# A nanobody against a Hymenobacter KfrA domain protein

The target was the KfrA N-terminal DNA-binding domain-containing protein from Hymenobacter.

Target sequence: MEQNTNEPTEFQQILQRLGTGNTVVRDTIALLAERGLKVSRSAMYQALDGRSNRRELIEAFLETAEAEFERRRQVRERAARLINNA

Starting nanobody: QVQLVESGGGVVQAGGSLRLSCAASGSISNVLRLAWYRQAPGNVRRLVAAIYVILEFINYEDSVRGRFTISRDNAENTVSLQMNSLKPEDTAIYYCNVRGFYGRTGNVSESWGQGTQVTVSS

Modelled complex:
């Protein structure tokens, strides 16, 4: 059995790509609460670290991360349009 | 507007294989996510596999990891699900799902296929 002693999970890699100061974990917790599931930050990080097997937490995290990257893309496109308008 | 047409469902013995295919009938200008869901009798529809395009990430339900492979063909605007080592618990209606943006507004929209039955007999 191969042991992974220090490699970040795929979900931790997504957090790294989002950068420091991102709000995605917070926003994921808010999304889950809107859906009727109260989840602590600790429970979220346990799932993202691979220490728990809670698919609903992972799915909500991926949805929230996807939305944030798309928001960043739209901001860049809007800025480009403003720069190009005479 | 995307319309999705699924194919490849059917009846198969346990241990067998099926390949599901989902063809988009129209152009997708922005694709965020391509996915397969399934719904067994008496259960809610649940994610089986998804390609998160911007994230460059593929997520699988734990019970299918290593047995199922989701893939897409950008030239043909299709998404497929190769299902190997099928088990009776994989019996469900399988749905293709595409999430994308339409037009300049960037509104998120989802499209669903009609569903295709997969039945795995012991």
């Amino acid at each position: 059995m191969e042991q992974n002693t220090n490699e970040p999970t795929e979900f931790q890699q997504i957090l790294q790509r989002l950068g420091t100061g991102n709000t995605v974990v917070r926003d994921t917790i808010a999304l889950l609460a809107e859906r009727g599931l109260k989840v602590s930050r600790s429970a979220m990080y346990q799932a993202l670290d691979g220490r728990s097997n809670r698919r609903e937490l992972i799915e909500a995290f991926l949805e929230t991360a996807e939305a944030e990257f798309e928001r960043r893309r739209q901001v860049r496109e809007r800025a480009a349009r403003l720069i190009n308008n005479a | 507007q995307v319309q999705l047409v699924e194919s490849g469902g059917g009846v198969v013995q346990a241990g067998g294989s099926l390949r599901l295919s989902c063809a988009a009938s129209g152009s997708i200008s922005n694709v965020l996510r391509l996915a397969w869901y399934r719904q067994a009798p008496g259960n809610v529809r649940r994610l089986v596999a998804a390609i998160y395009v911007i994230l460059e990430f593929i997520n699988y339900e734990d019970s299918v990891r290593g047995r199922f492979t989701i893939s897409r063909d950008n030239a043909e605007n299709t998404v497929s699900l190769q299902m190997n080592s099928l088990k009776p618990e994989d019996t469900a209606i399988y749905y293709c799902n595409v999430r994308g943006f339409y037009g300049r507004t960037g509104n998120v929209s989802e499209s669903w296929g009609q569903g295709t039955q997969v039945t795995v007999s012991s």

All structures and binding effects described here came from computation, not from measurement.

## CDR1 and CDR2 at the target's E66

With L32N in CDR1 and V53I in CDR2 (numbered sequentially along the chain), predicted binding improved greatly. The starting nanobody had no reliable placement on the target. In the mutant, N32 rested against the target's helical residue E66, and the backbone of I53 donated a hydrogen bond to it. An amide plausibly suited this acidic neighbor better than leucine, though neither mutation was tested alone. Both were carried forward.

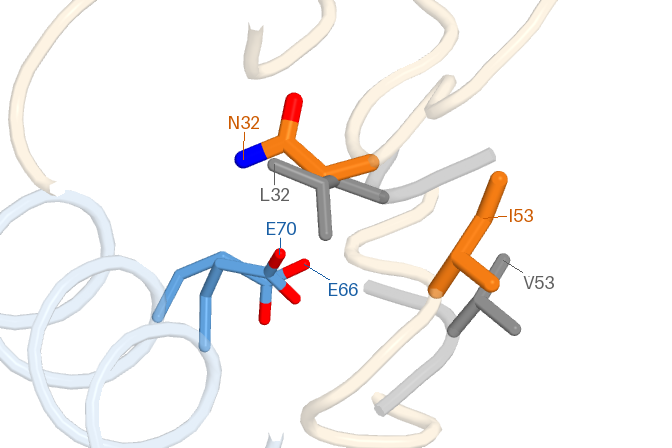
L32N and V53I near the target's E66 and E70, with old side chains in gray, new ones in orange and target residues in blue. Only one of the repeated predictions is pictured each time, with dashes for its possible hydrogen bonds; the text follows the consensus of the predictions, so the two can differ.

## CDR3 along the acidic helix

The CDR3 pair G100R and G106I was predicted to enhance binding. Neither glycine had made lasting contact, nor did R100, but I106 lay against the target's E63 and T64. The binder's N32 also gained a hydrogen bond to E66, and its F101 reached E63. Added surface or a stiffer loop may have helped, and both mutations were kept.

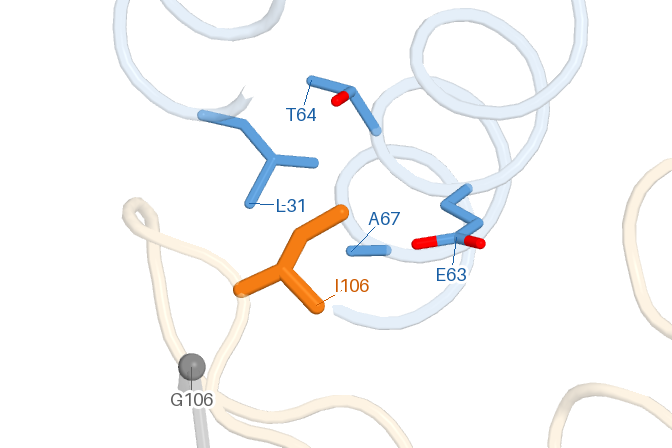
G106I with the target's L31, E63, T64 and A67, the old binder laid onto the new pose.

## Nonpolar contacts from CDR2 and CDR3

In this binder, L55I in CDR2 with F101P in CDR3 sharply reduced predicted binding. L55 had nestled among the target's I14, L62, A65, E66 and F69, its backbone hydrogen-bonding to R17 and E66. Isoleucine, which branches closer to the backbone, kept only the R17 bond and the packing on E66 and F69. Proline gave up all of F101's contacts with the target's E63, E66 and A67, and the binder's N32 lost its hydrogen bond. Either mutation could have been responsible, and neither was kept.

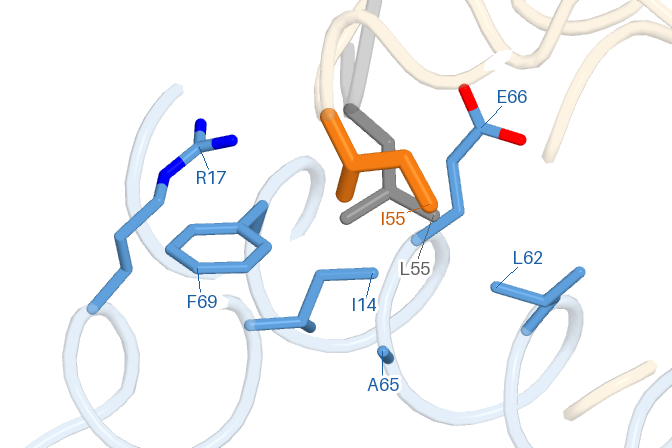
L55I among the target's I14, R17, L62, A65, E66 and F69.

## Around the target's E63

In the R33A mutant, altered in CDR1, the modelled interaction was strengthened. R33 had only grazed the target's E63, and alanine made no lasting contact. In CDR3, R104 gained a salt bridge to the target's D27, while I106 left T64. Removing a long, little-used side chain may have let that loop settle differently. This became the best design so far, with five mutations from the start.

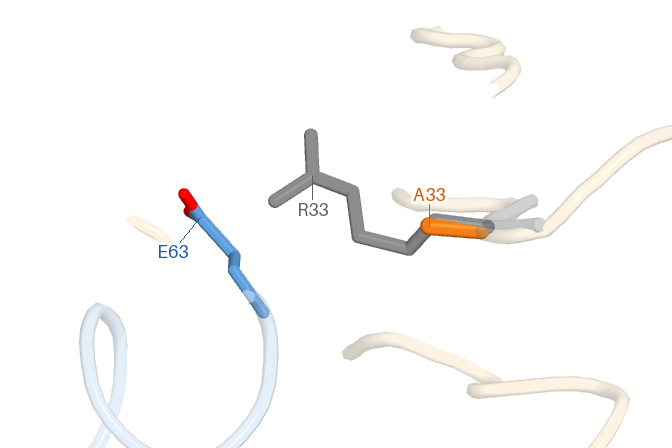
R33A near the target's E63.

The CDR2 mutation Y52Q made the nanobody bind much worse in the prediction. The tyrosine had lain across the target's L62, E63 and E66, whereas the glutamine mutant had no dependable pose. A broad ring can cover both a leucine and the nonpolar stems of glutamates, which a flexible amide probably could not. Y52 stayed.

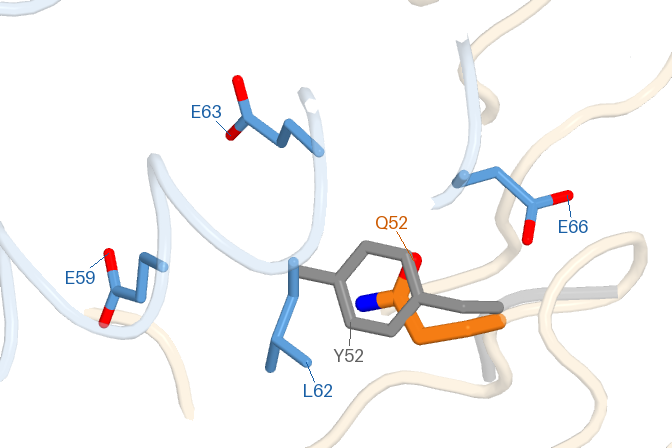
Y52Q with the target's E59, L62, E63 and E66, the mutant laid onto the earlier design's pose.

Predicted binding with T105R, in CDR3, held about level. Threonine had touched only the target's E63; arginine also reached L31, T64 and A67, but brought its positive charge near the target's R35. Repulsion may have offset the wider contact, and the mutation was not adopted.

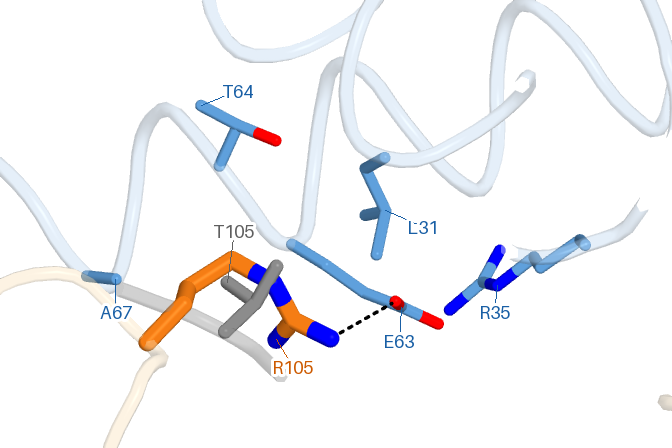
T105R among the target's L31, R35, E63, T64 and A67.

## CDR1 and its partner loops

For N32H in CDR1 with R100F in CDR3, the prediction was much weaker binding than in the best design so far. Histidine still touched the target's E66 but lacked asparagine's hydrogen bond, and position 100 made no lasting contact with either side chain. The binder's Y52 and F101 left E63, and the R104 salt bridge disappeared, suggesting a wider disturbance. The pair was dropped.

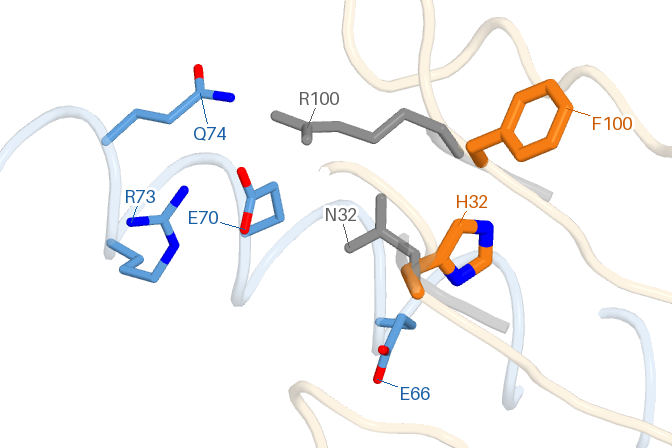
N32H and R100F with the target's E66, E70, R73 and Q74.

At the same positions, N32Y with R100D severely reduced computed binding. Where N32 had hydrogen-bonded to the target's E66, no trustworthy pose remained to inspect. Tyrosine may have been too bulky, or aspartate unwelcome near an acidic surface. Both were discarded.

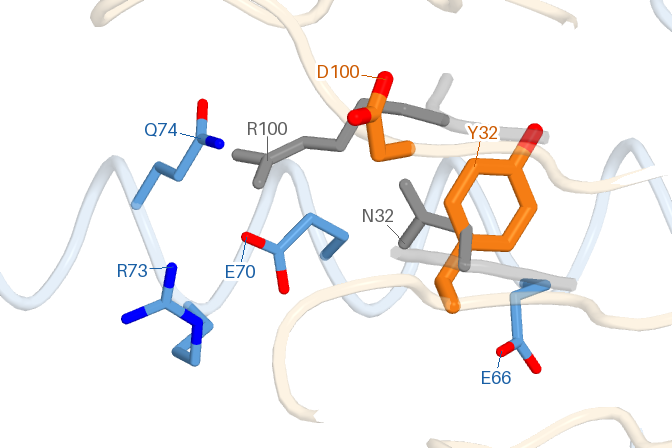
N32Y and R100D with the target's E66, E70, R73 and Q74.

In the mutant combining N32L and L55I, the predicted interaction was greatly weakened. The restored leucine at 32 touched the target's E66 and E70 but had no side-chain donor for a hydrogen bond. I55 lost L62, A65 and the backbone bond to E66, while the binder's F101 shifted from E63, E66 and A67 to E70. Polar and nonpolar fit appeared to suffer together, and the pair was set aside.

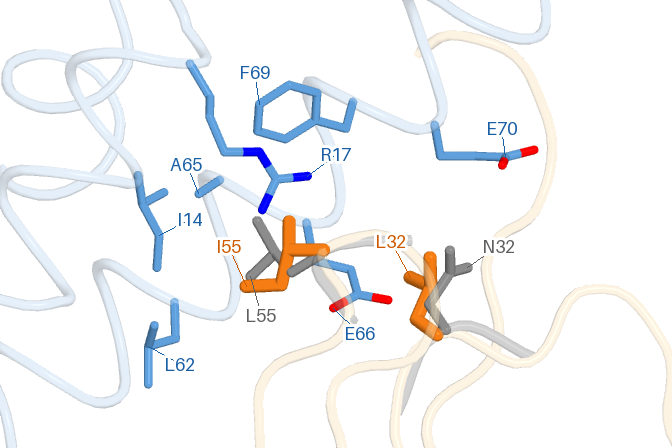
L55I and N32L with the target's I14, R17, L62, A65, E66, F69 and E70.

## The CDR3 edge and the CDR2 core

T105R with S109A, both in CDR3, left the nanobody binding about as well in the model. This time R105 made no stable contact, giving up threonine's touch on the target's E63, and position 109 stayed uninvolved. The R104 salt bridge to the target's D27 was also lost, suggesting that it was dispensable. Neither mutation was retained.

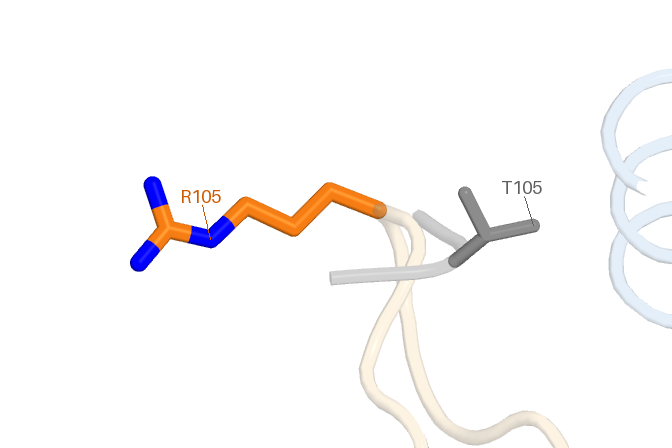
T105R, with the old binder laid onto the new pose and no target residue close enough to be drawn.

With L55S and N59P in CDR2, predicted binding worsened markedly. Serine kept the backbone bonds to the target's R17 and E66 and added another hydrogen bond to E66, but of leucine's packing partners only F69 remained. Proline touched the target's L62 as N59 had, while the binder's N32 lost its hydrogen bond. New polar bonds apparently could not replace nonpolar burial, although proline may also have strained the backbone. The pair was rejected.

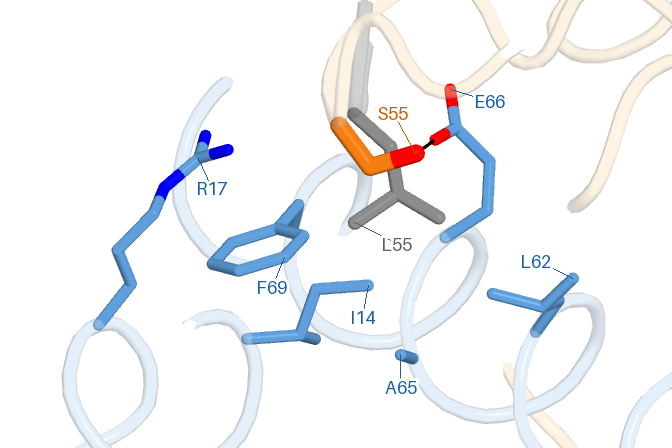
L55S with the target's I14, R17, L62, A65, E66 and F69.

The CDR3 combination of T105R and N107H was predicted to do little to binding. Position 105 again lost the target's E63, and neither residue at 107 engaged the target. The binder's I106 picked up A67 as the R104 salt bridge lapsed. This stretch seemed tolerant of change, and the best design so far stood.

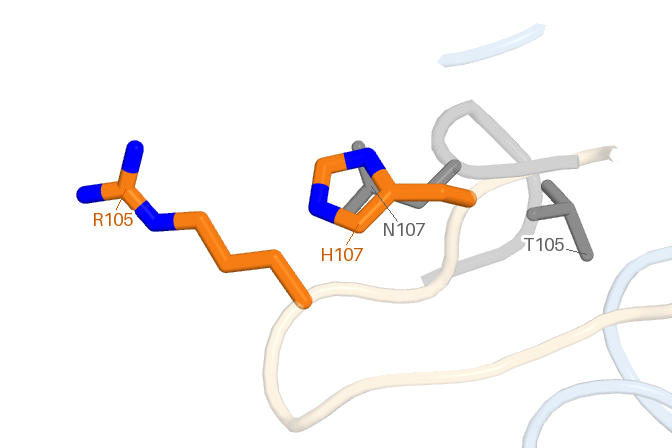
T105R and N107H, with the old binder laid onto the new pose and no target residue close enough to be drawn.

## Side chains and backbone around the target's L62 and E66

In this binder, Y52W with F57H in CDR2 strongly reduced predicted binding. Tryptophan kept tyrosine's partners, the target's L62, E63 and E66. F57 had covered the target's E10, F11, I14 and L62, but the smaller, more polar histidine lost F11 and I14. The R104 salt bridge also went. The uncovered hydrophobic patch was a plausible cause, though tryptophan's bulk could not be excluded. Neither mutation was kept.

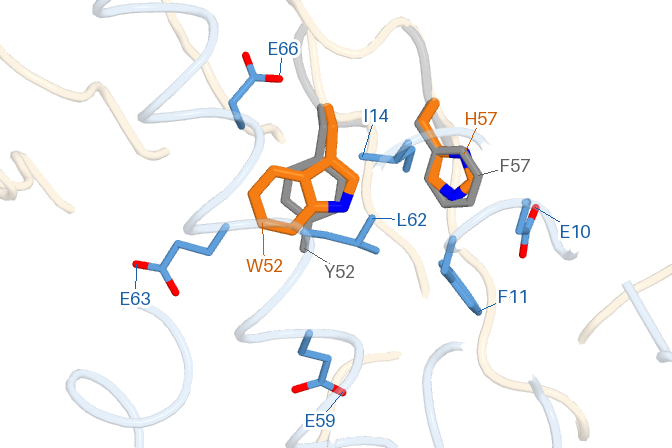
Y52W and F57H with the target's E10, F11, I14, E59, L62, E63 and E66.

In the Y52E mutant, the modelled interaction was greatly weakened, and no reliable pose emerged. Glutamate replaced the ring that had covered the target's L62, E63 and E66 with a negative charge. Repulsion was possible, but neutral glutamine had also fared badly, pointing to loss of the ring as the shared cause. Tyrosine was retained.

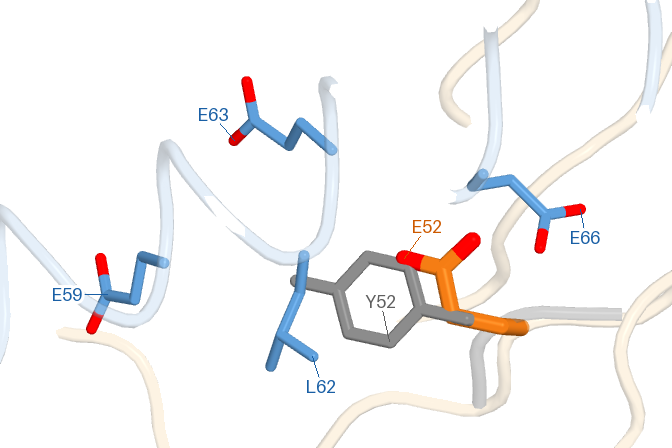
Y52E with the target's E59, L62, E63 and E66, the mutant laid onto the earlier design's pose.

N32D with L55I made the nanobody a much poorer predicted binder. Aspartate matched asparagine's shape but traded the hydrogen bond to the target's E66 for a clash of like charges. I55 kept both backbone bonds yet lost L62, as it had in its earlier appearances. The binder's F101 left E63, and the R104 salt bridge broke. The effects of the two mutations could not be separated, and both were dropped.

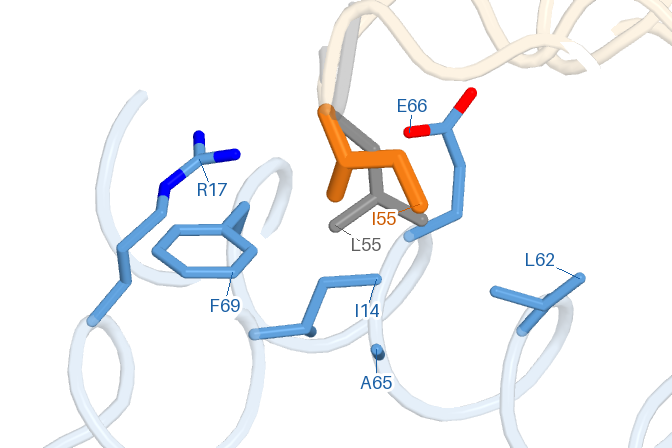
L55I with the target's I14, R17, L62, A65, E66 and F69.

With Y52G and I54P in CDR2, predicted binding worsened steeply, leaving no credible pose. Glycine removed the ring from the target's L62, E63 and E66. I54 had lain against the target's E66, F69 and E70 and donated a backbone hydrogen bond to E66, which proline, lacking an amide hydrogen, could not do. Either loss might have sufficed, and the pair was discarded.

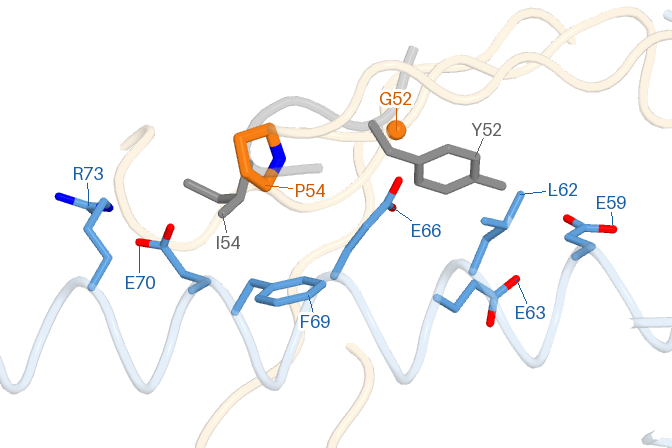
I54P and Y52G with the target's E59, L62, E63, E66, F69, E70 and R73.

## The whole interface

The best design overall carried L32N, R33A, V53I, G100R and G106I. It was predicted to bind far better than the start, with a confidently modelled interface.

Final sequence: QVQLVESGGGVVQAGGSLRLSCAASGSISNVNALAWYRQAPGNVRRLVAAIYIILEFINYEDSVRGRFTISRDNAENTVSLQMNSLKPEDTAIYYCNVRRFYGRTINVSESWGQGTQVTVSS

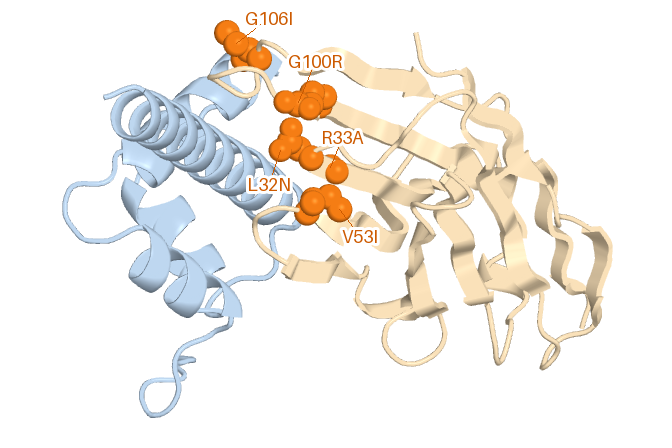
The final complex, with the target in pale blue, the binder in pale orange and side chains that differ from the start as orange spheres.

The predictions favored a binder that surrounded the target's E66 with hydrogen-bond donors: a small neutral amide at binder position 32 and the backbone of 53 to 55, with 55 also bonding to the target's R17. Beside these, they favored nonpolar cover, with tyrosine at 52 over the target's L62 and E63, isoleucine at 54 against F69, leucine at 55 between L62, A65 and F69, and phenylalanine at 57 over F11 and I14. In CDR3, F101 lay along the target's helix and R99 formed a salt bridge with E63, though R99 was never varied. Alanine was preferred to arginine at 33, while 105, 107 and 109 tolerated the changes tried.

The predictions argued against losing the ring at 52. With less certainty, because the mutations came in pairs, they also disfavored acidic, bulky or nonpolar residues at 32, isoleucine or serine at 55, histidine at 57, and proline at 54, 59 or 101.